# Fitting a minibinder to a Saccharibacillus N-acetyltransferase

On the surface of this N-acetyltransferase from Saccharibacillus, a helix offers a strip of nonpolar side chains, bordered by charged residues and a neighboring loop. An 89-residue minibinder covers this patch with its first and fourth helices. All structures and binding outcomes here are computer predictions, not measurements.

Target sequence: MANIEQQEQSFVMTEDGKEVGKVTYMPREDGVWMIDHTFVAESMRGQHAGEKLVGKVVEAARENGVKIDPVCPFAAALFERKEEYNDVWQRD

Starting binder: HSRAARQIVKLASNVFLSAGEGGDVRAARKYYKKAKKKFRRAVRRGAPLTRKDIRATRKLLRASKRYVKLGDEATLDRAYTELHAVMKE

The two are predicted to dock like this:
Amino acid sequence: MANIEQQEQSFVMTEDGKEVGKVTYMPREDGVWMIDHTFVAESMRGQHAGEKLVGKVVEAARENGVKIDPVCPFAAALFERKEEYNDVWQRD
Amino acid sequence: HSRAARQIVKLASNVFLSAGEGGDVRAARKYYKKAKKKFRRAVRRGAPLTRKDIRATRKLLRASKRYVKLGDEATLDRAYTELHAVMKE
């Protein structure tokens, strides 16, 4: 069973004690969080792992009152698809 | 960027996500056809698309077709990244 835990500037998905996914983000000078990398192990394909990981970053951004610049292509595509992320989407 | 450009990017994003999450070729083909139709209509009607928008969209459509036929995710990834960057301006 895969679990997602927050670390410093990342969320890490583990299954049976092994890292199977990770999303990283970092603050810009203006405080906006850039989602700069999303990794999902091949074994997790088709399980929405990447979407779940990015969703955790969105949750955290809302809790902290910050906006997100989805720099990595996967995060960018999710933000284009999911209108519910528009409240935290920094487009400028 | 124009409404047409935003609609094209949204459809392109769905091609990219269909390919990336689970390799759903049927969904990718569906979105590819919609993106192609939207793009052709936009060009025909003179929608305000820059030269860069048009070029990047054509690359995305070629890469999408290649993915649907050959499973070439890498080419689609690069084309989508370029399109999104161009349309973000």

The strip consists of target P73, F74, A76, A77 and L78, with R45, D69, E80 and R81 among the charges around it. Each mutant is built on and compared with the reference, the best design so far.

## 1. G20F

Binder G20, in helix 1, only grazes target R45. With phenylalanine here, predicted binding is greatly improved, and this mutant becomes the reference.

F20 rests against target F74 and makes a backbone hydrogen bond to R45, while binder E21 gains contacts with target H48 and E51. The ring probably helps seat this end of the helix.

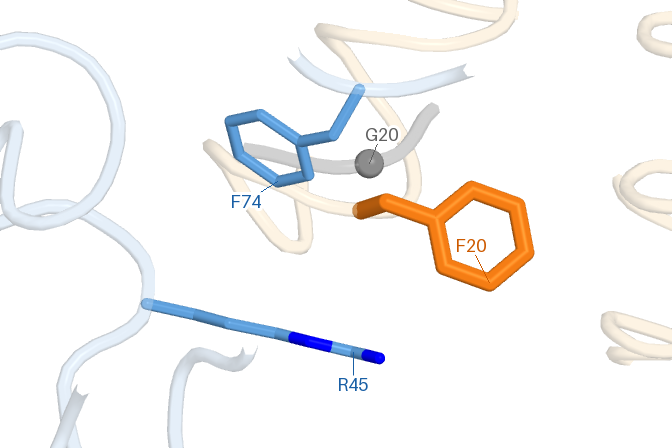
G20F near target R45 and F74, with the old side chain gray, the new one orange and target residues blue. Here and below, any dashes link polar atoms that lie close in one sampled model; only those that persist from model to model count as bonds in the text.

## 2. N14W/F16W

In helix 1, N14 brushes target R81, and F16 lies against target P73 and F74. Two tryptophans reduce predicted binding sharply. No reliable bound arrangement emerges; either large ring might crowd the interface.

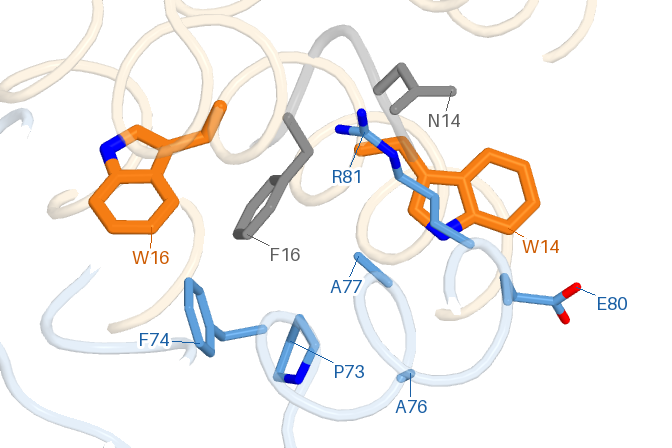
N14W/F16W with target P73, F74, A77 and R81.

## 3. S13F

Binder S13 sits against A77 on the target helix. Predicted binding is greatly reduced, and the binder cannot be placed with confidence. The helices probably approach too closely here to admit a ring.

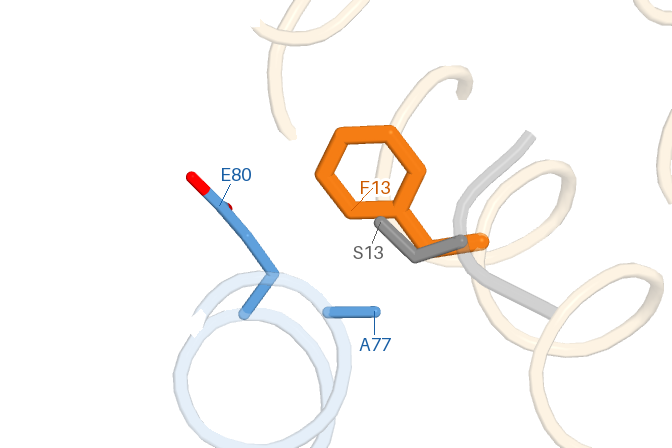
S13F beside target A77 and E80.

## 4. N14D/E73M

Binder N14 skims target R81, while E73 in helix 4 forms a salt bridge with target R45, close to the like-charged E42. The pair strongly reduces predicted binding.

D14 gains a salt bridge to R81, but M73 finds no lasting partner, and binder E21 loses its own bridge to R81. The losses may outweigh the gain.

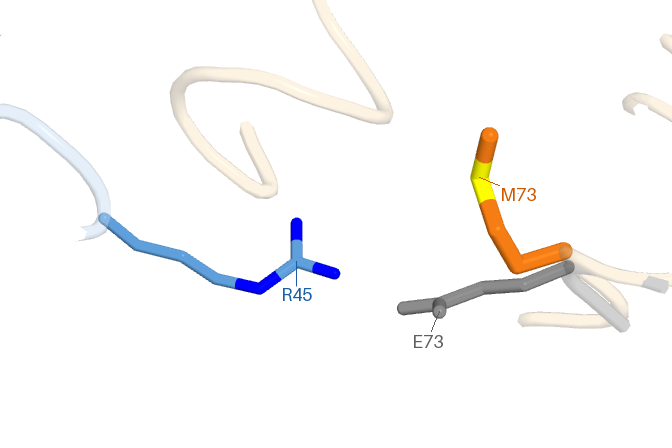
E73M near target R45.

## 5. K10N/E73Y

Both mutations replace salt-bridging residues: binder K10 pairs with target E83, and binder E73 with target R45. Predicted binding is much reduced, leaving no dependable model of the complex. Removing either charge could be responsible.

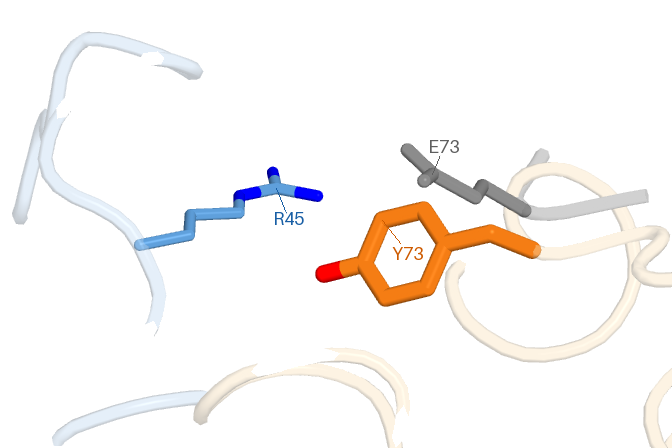
E73Y beside target R45.

## 6. L17I

L17, in helix 1, nestles among target F74, A77, L78 and R81. Swapping it for its isomer causes a large reduction in predicted binding.

I17 loses touch with F74, as does binder F20. Isoleucine branches closer to the backbone, so it likely fills this space less well despite being similarly greasy.

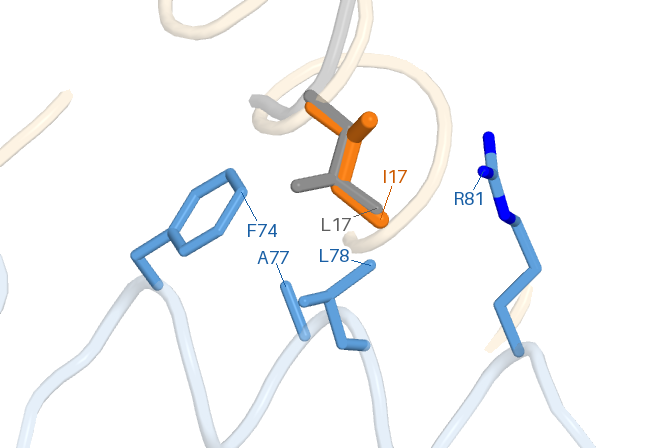
L17I among target F74, A77, L78 and R81.

## 7. A19V/K88R

Binder A19 lightly touches target R45, and K88 in helix 4 pairs with target D69. Predicted binding is improved, and both mutations carry forward.

R88 keeps the salt bridge and also leans on target V71, whose backbone gains a hydrogen bond with binder H84. V19 stays peripheral. That points toward the arginine, though neither mutation is tested alone.

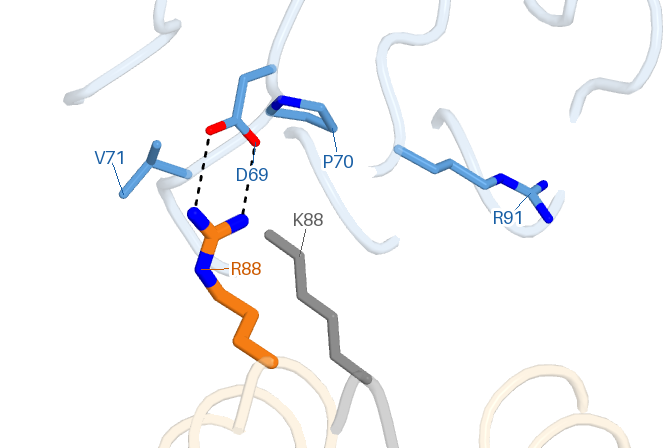
K88R with target D69, P70, V71 and R91.

## 8. R6I/T81Y

Binder R6 has no consistent target contact, while T81 in helix 4 rests on target P73. Together, the mutations greatly reduce predicted binding.

I6 remains unengaged, Y81 still meets P73, and binder H84 slips off target A76. These small shifts do not readily explain so large an effect.

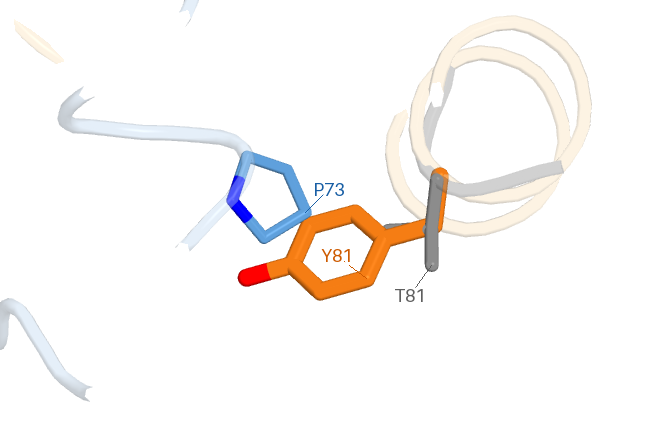
T81Y next to target P73.

## 9. E73K/H84Q

Binder E73 pairs with target R45. Along the same helix, H84 hydrogen bonds to the backbone of target V71 and touches P73 and A76. Predicted binding is sharply reduced, and the binder's placement becomes uncertain.

Lysine could repel R45, and glutamine may not reproduce the packing of the histidine ring.

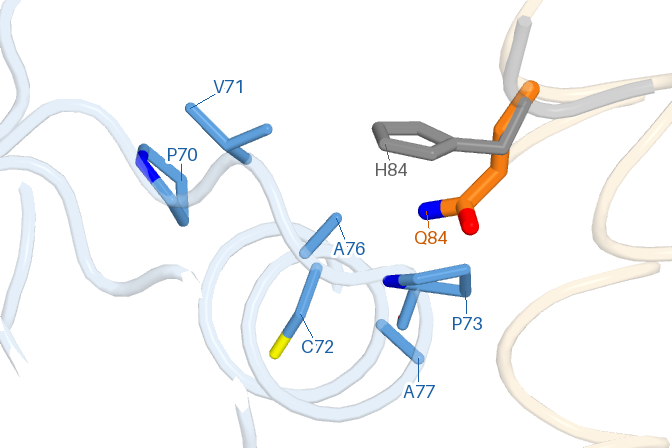
H84Q, laid onto the earlier design's pose, near target V71, P73 and A76.

## 10. R6L/V9R

Early in helix 1, R6 lacks a steady partner and V9 leans on target E80. The result is a large reduction in predicted binding.

L6 stays out of contact, and R9 merely brushes target A76 without pairing with E80. A nearby opposite charge does not guarantee a salt bridge, though the size of the loss remains unexplained.

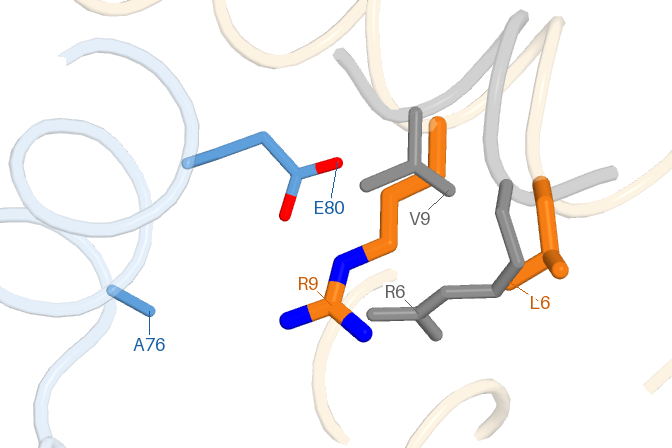
R6L/V9R with target A76 and E80.

## 11. E21R

Binder E21 touches target H48, G50 and F74, hydrogen bonds to the backbone at G46, G50 and E51, and pairs with R81. It also lies near the negative charge of E51. Reversing its charge greatly reduces predicted binding.

R21 bridges to E51, but gives up that network and sits near the positive R81, apparently a poor exchange.

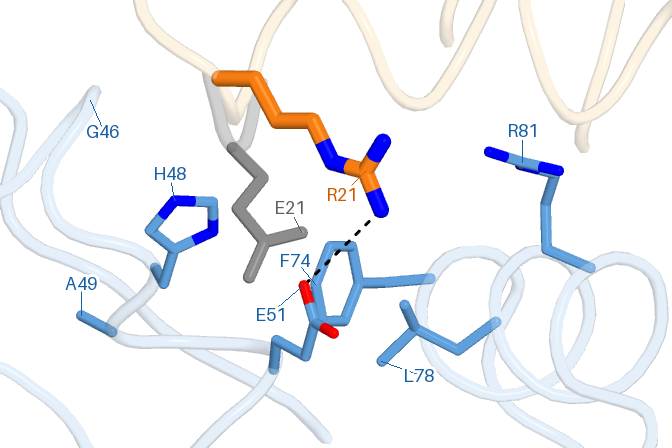
E21R among target G46, H48, E51, F74 and R81.

## 12. G22D

Binder G22 shares a backbone hydrogen bond with G46 in the target loop. Aspartate improves predicted binding and joins the reference.

D22 preserves that bond and takes over the salt bridge to target R81 from binder E21. It may be better placed for this pairing, enough to offset contacts lost by binder V9 and K10.

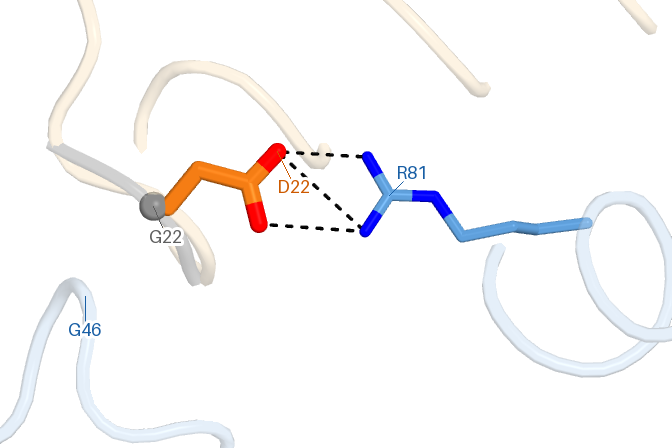
G22D near target G46 and R81.

## 13. E21M/R88K

Binder E21 hydrogen bonds to the backbone of target G50 and E51, and binder R88 contacts target D69 and V71. This mutant has reduced predicted binding.

M21 lies against target E51, F74 and L78 but lacks those two hydrogen bonds. K88 keeps D69 and loses V71. Either loss could contribute.

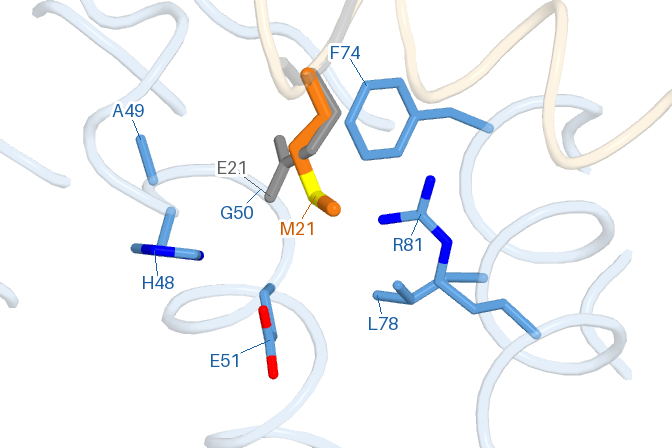
E21M with target G50, E51, F74 and L78.

## 14. F20D

In the current reference, binder F20 makes only glancing contact with target V40, R45 and F74. With aspartate, predicted binding is much reduced.

D20 forms no salt bridge with R45, and binder D22 loses its bond to target G46. The ring may matter more for positioning its neighbors than its light contacts suggest.

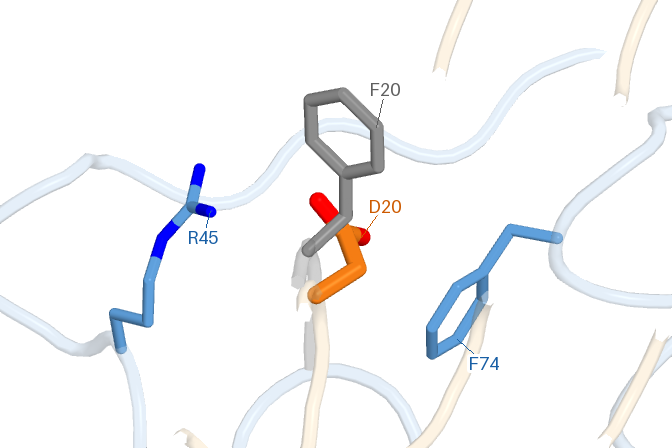
F20D beside target R45 and F74.

## 15. E21F/T81Y

Binder E21 engages the target backbone at G50 and E51, while binder T81 meets target P73. The two aromatic replacements strongly reduce predicted binding.

Both rings reach target F74, but binder L17 loses it, and the hydrogen bonds to G50 and E51 disappear. The added bulk seems to displace better contacts.

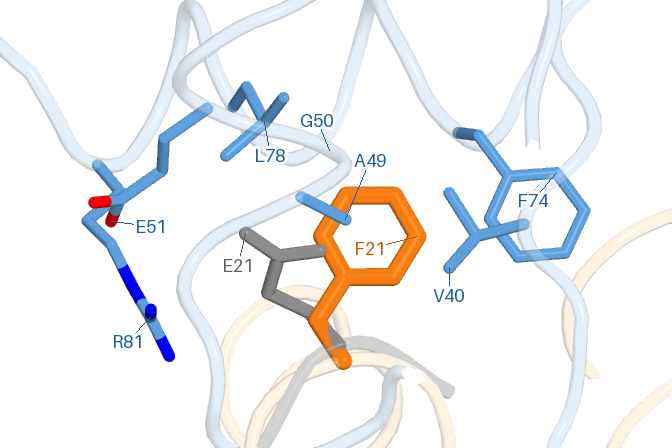
E21F among target G50, E51, F74 and L78.

## 16. F20N

Asparagine replaces binder F20, which skims target V40, R45 and F74. Predicted binding is greatly reduced.

N20 takes over the backbone bond to target G46 from binder E21 and D22, and E21 shifts to target Q47 and H48. Without the ring, the binder appears to slip along the loop.

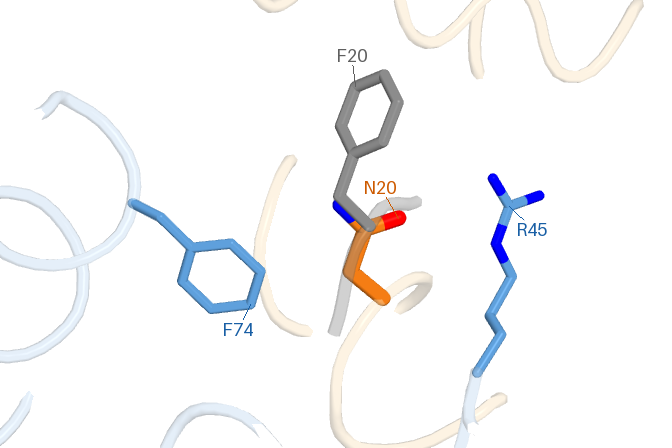
F20N near target R45 and F74.

## 17. N14E/Y80F

Binder N14 just reaches target R81, and Y80 in helix 4 covers target P73 and A77. The pair improves predicted binding and is carried forward.

E14 lies along R81 and forms a salt bridge, while F80 keeps the ring contacts without a hydroxyl. Glutamate's reach and charge plausibly help, as might a less polar ring on the strip; their shares cannot be separated.

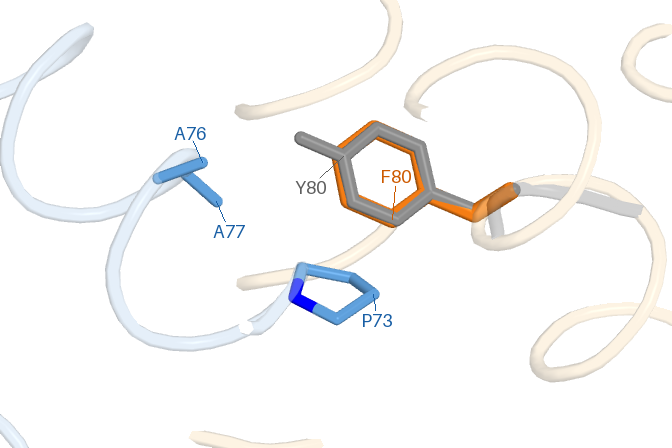
Y80F with target P73, A76 and A77.

## 18. V19H/E21W

Binder V19 grazes target R45, and E21 maintains its network around target G50 and E51. A large reduction in predicted binding follows, with no trustworthy complex to inspect. Tryptophan probably cannot stand in for glutamate, although histidine may also contribute.

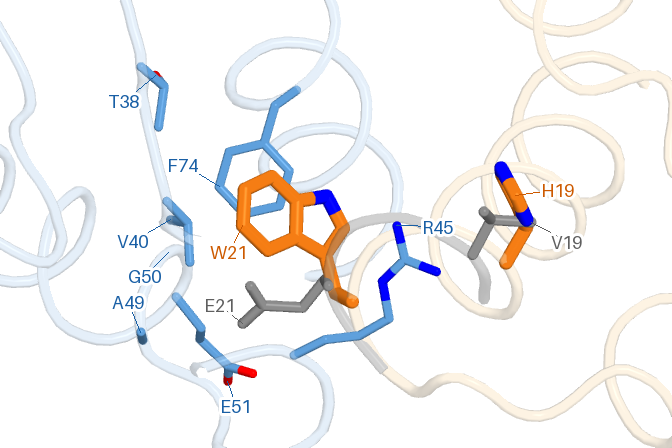
V19H/E21W near target R45, G50, E51 and F74.

## 19. F20I

Binder F20, still loosely touching target V40, R45 and F74, becomes isoleucine. Predicted binding is sharply reduced.

I20 contacts F74, yet the backbone bonds shift much as with asparagine, and binder V9 and S13 leave target E80. Nonpolar character alone seems insufficient here.

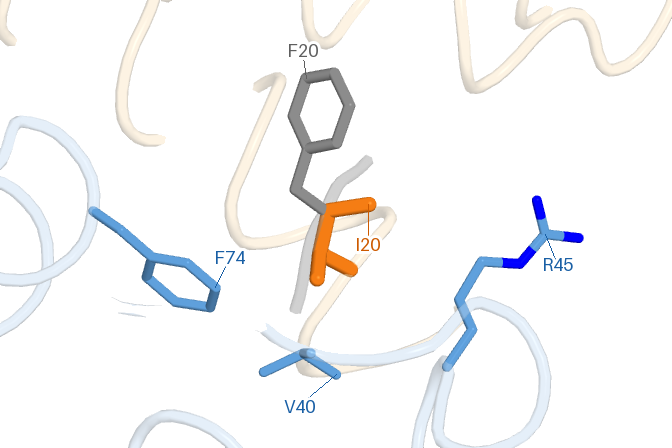
F20I beside target V40, R45 and F74.

## What the target wants

The best design overall is mutant 17, which carries N14E/A19V/G20F/G22D/Y80F/K88R. Its predicted binding is greatly improved over the start, and its interface is modelled with confidence.

Final binder: HSRAARQIVKLASEVFLSVFEDGDVRAARKYYKKAKKKFRRAVRRGAPLTRKDIRATRKLLRASKRYVKLGDEATLDRAFTELHAVMRE

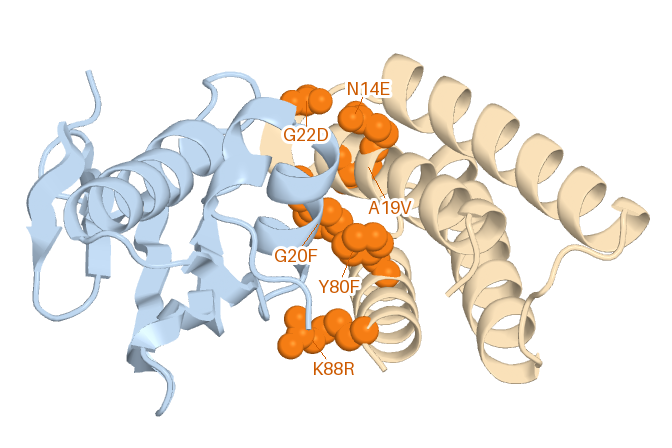
The final complex, with the target pale blue, the binder pale orange and side chains that differ from the start as orange spheres.

Over the target's nonpolar strip, the predictions favor closely fitted binder side chains: a small serine at 13, leucine at 17, and F16, F80, T81 and H84 around target P73, F74 and A77. Beside the loop, they favor phenylalanine at binder position 20 and a glutamate at 21 that hydrogen bonds to the target backbone.

Around the rim, the favored designs supply opposite charges. Binder E14 and D22 meet target R81, binder E73 meets target R45, and binder R88 meets target D69, although only D22 is tested on its own.

The predictions argue against a bulky ring at 13, isoleucine at 17 or 20, small polar residues at 20, and a positive charge at 21. Every mutant that replaces E21 or E73 has reduced predicted binding, though most also carry a second mutation.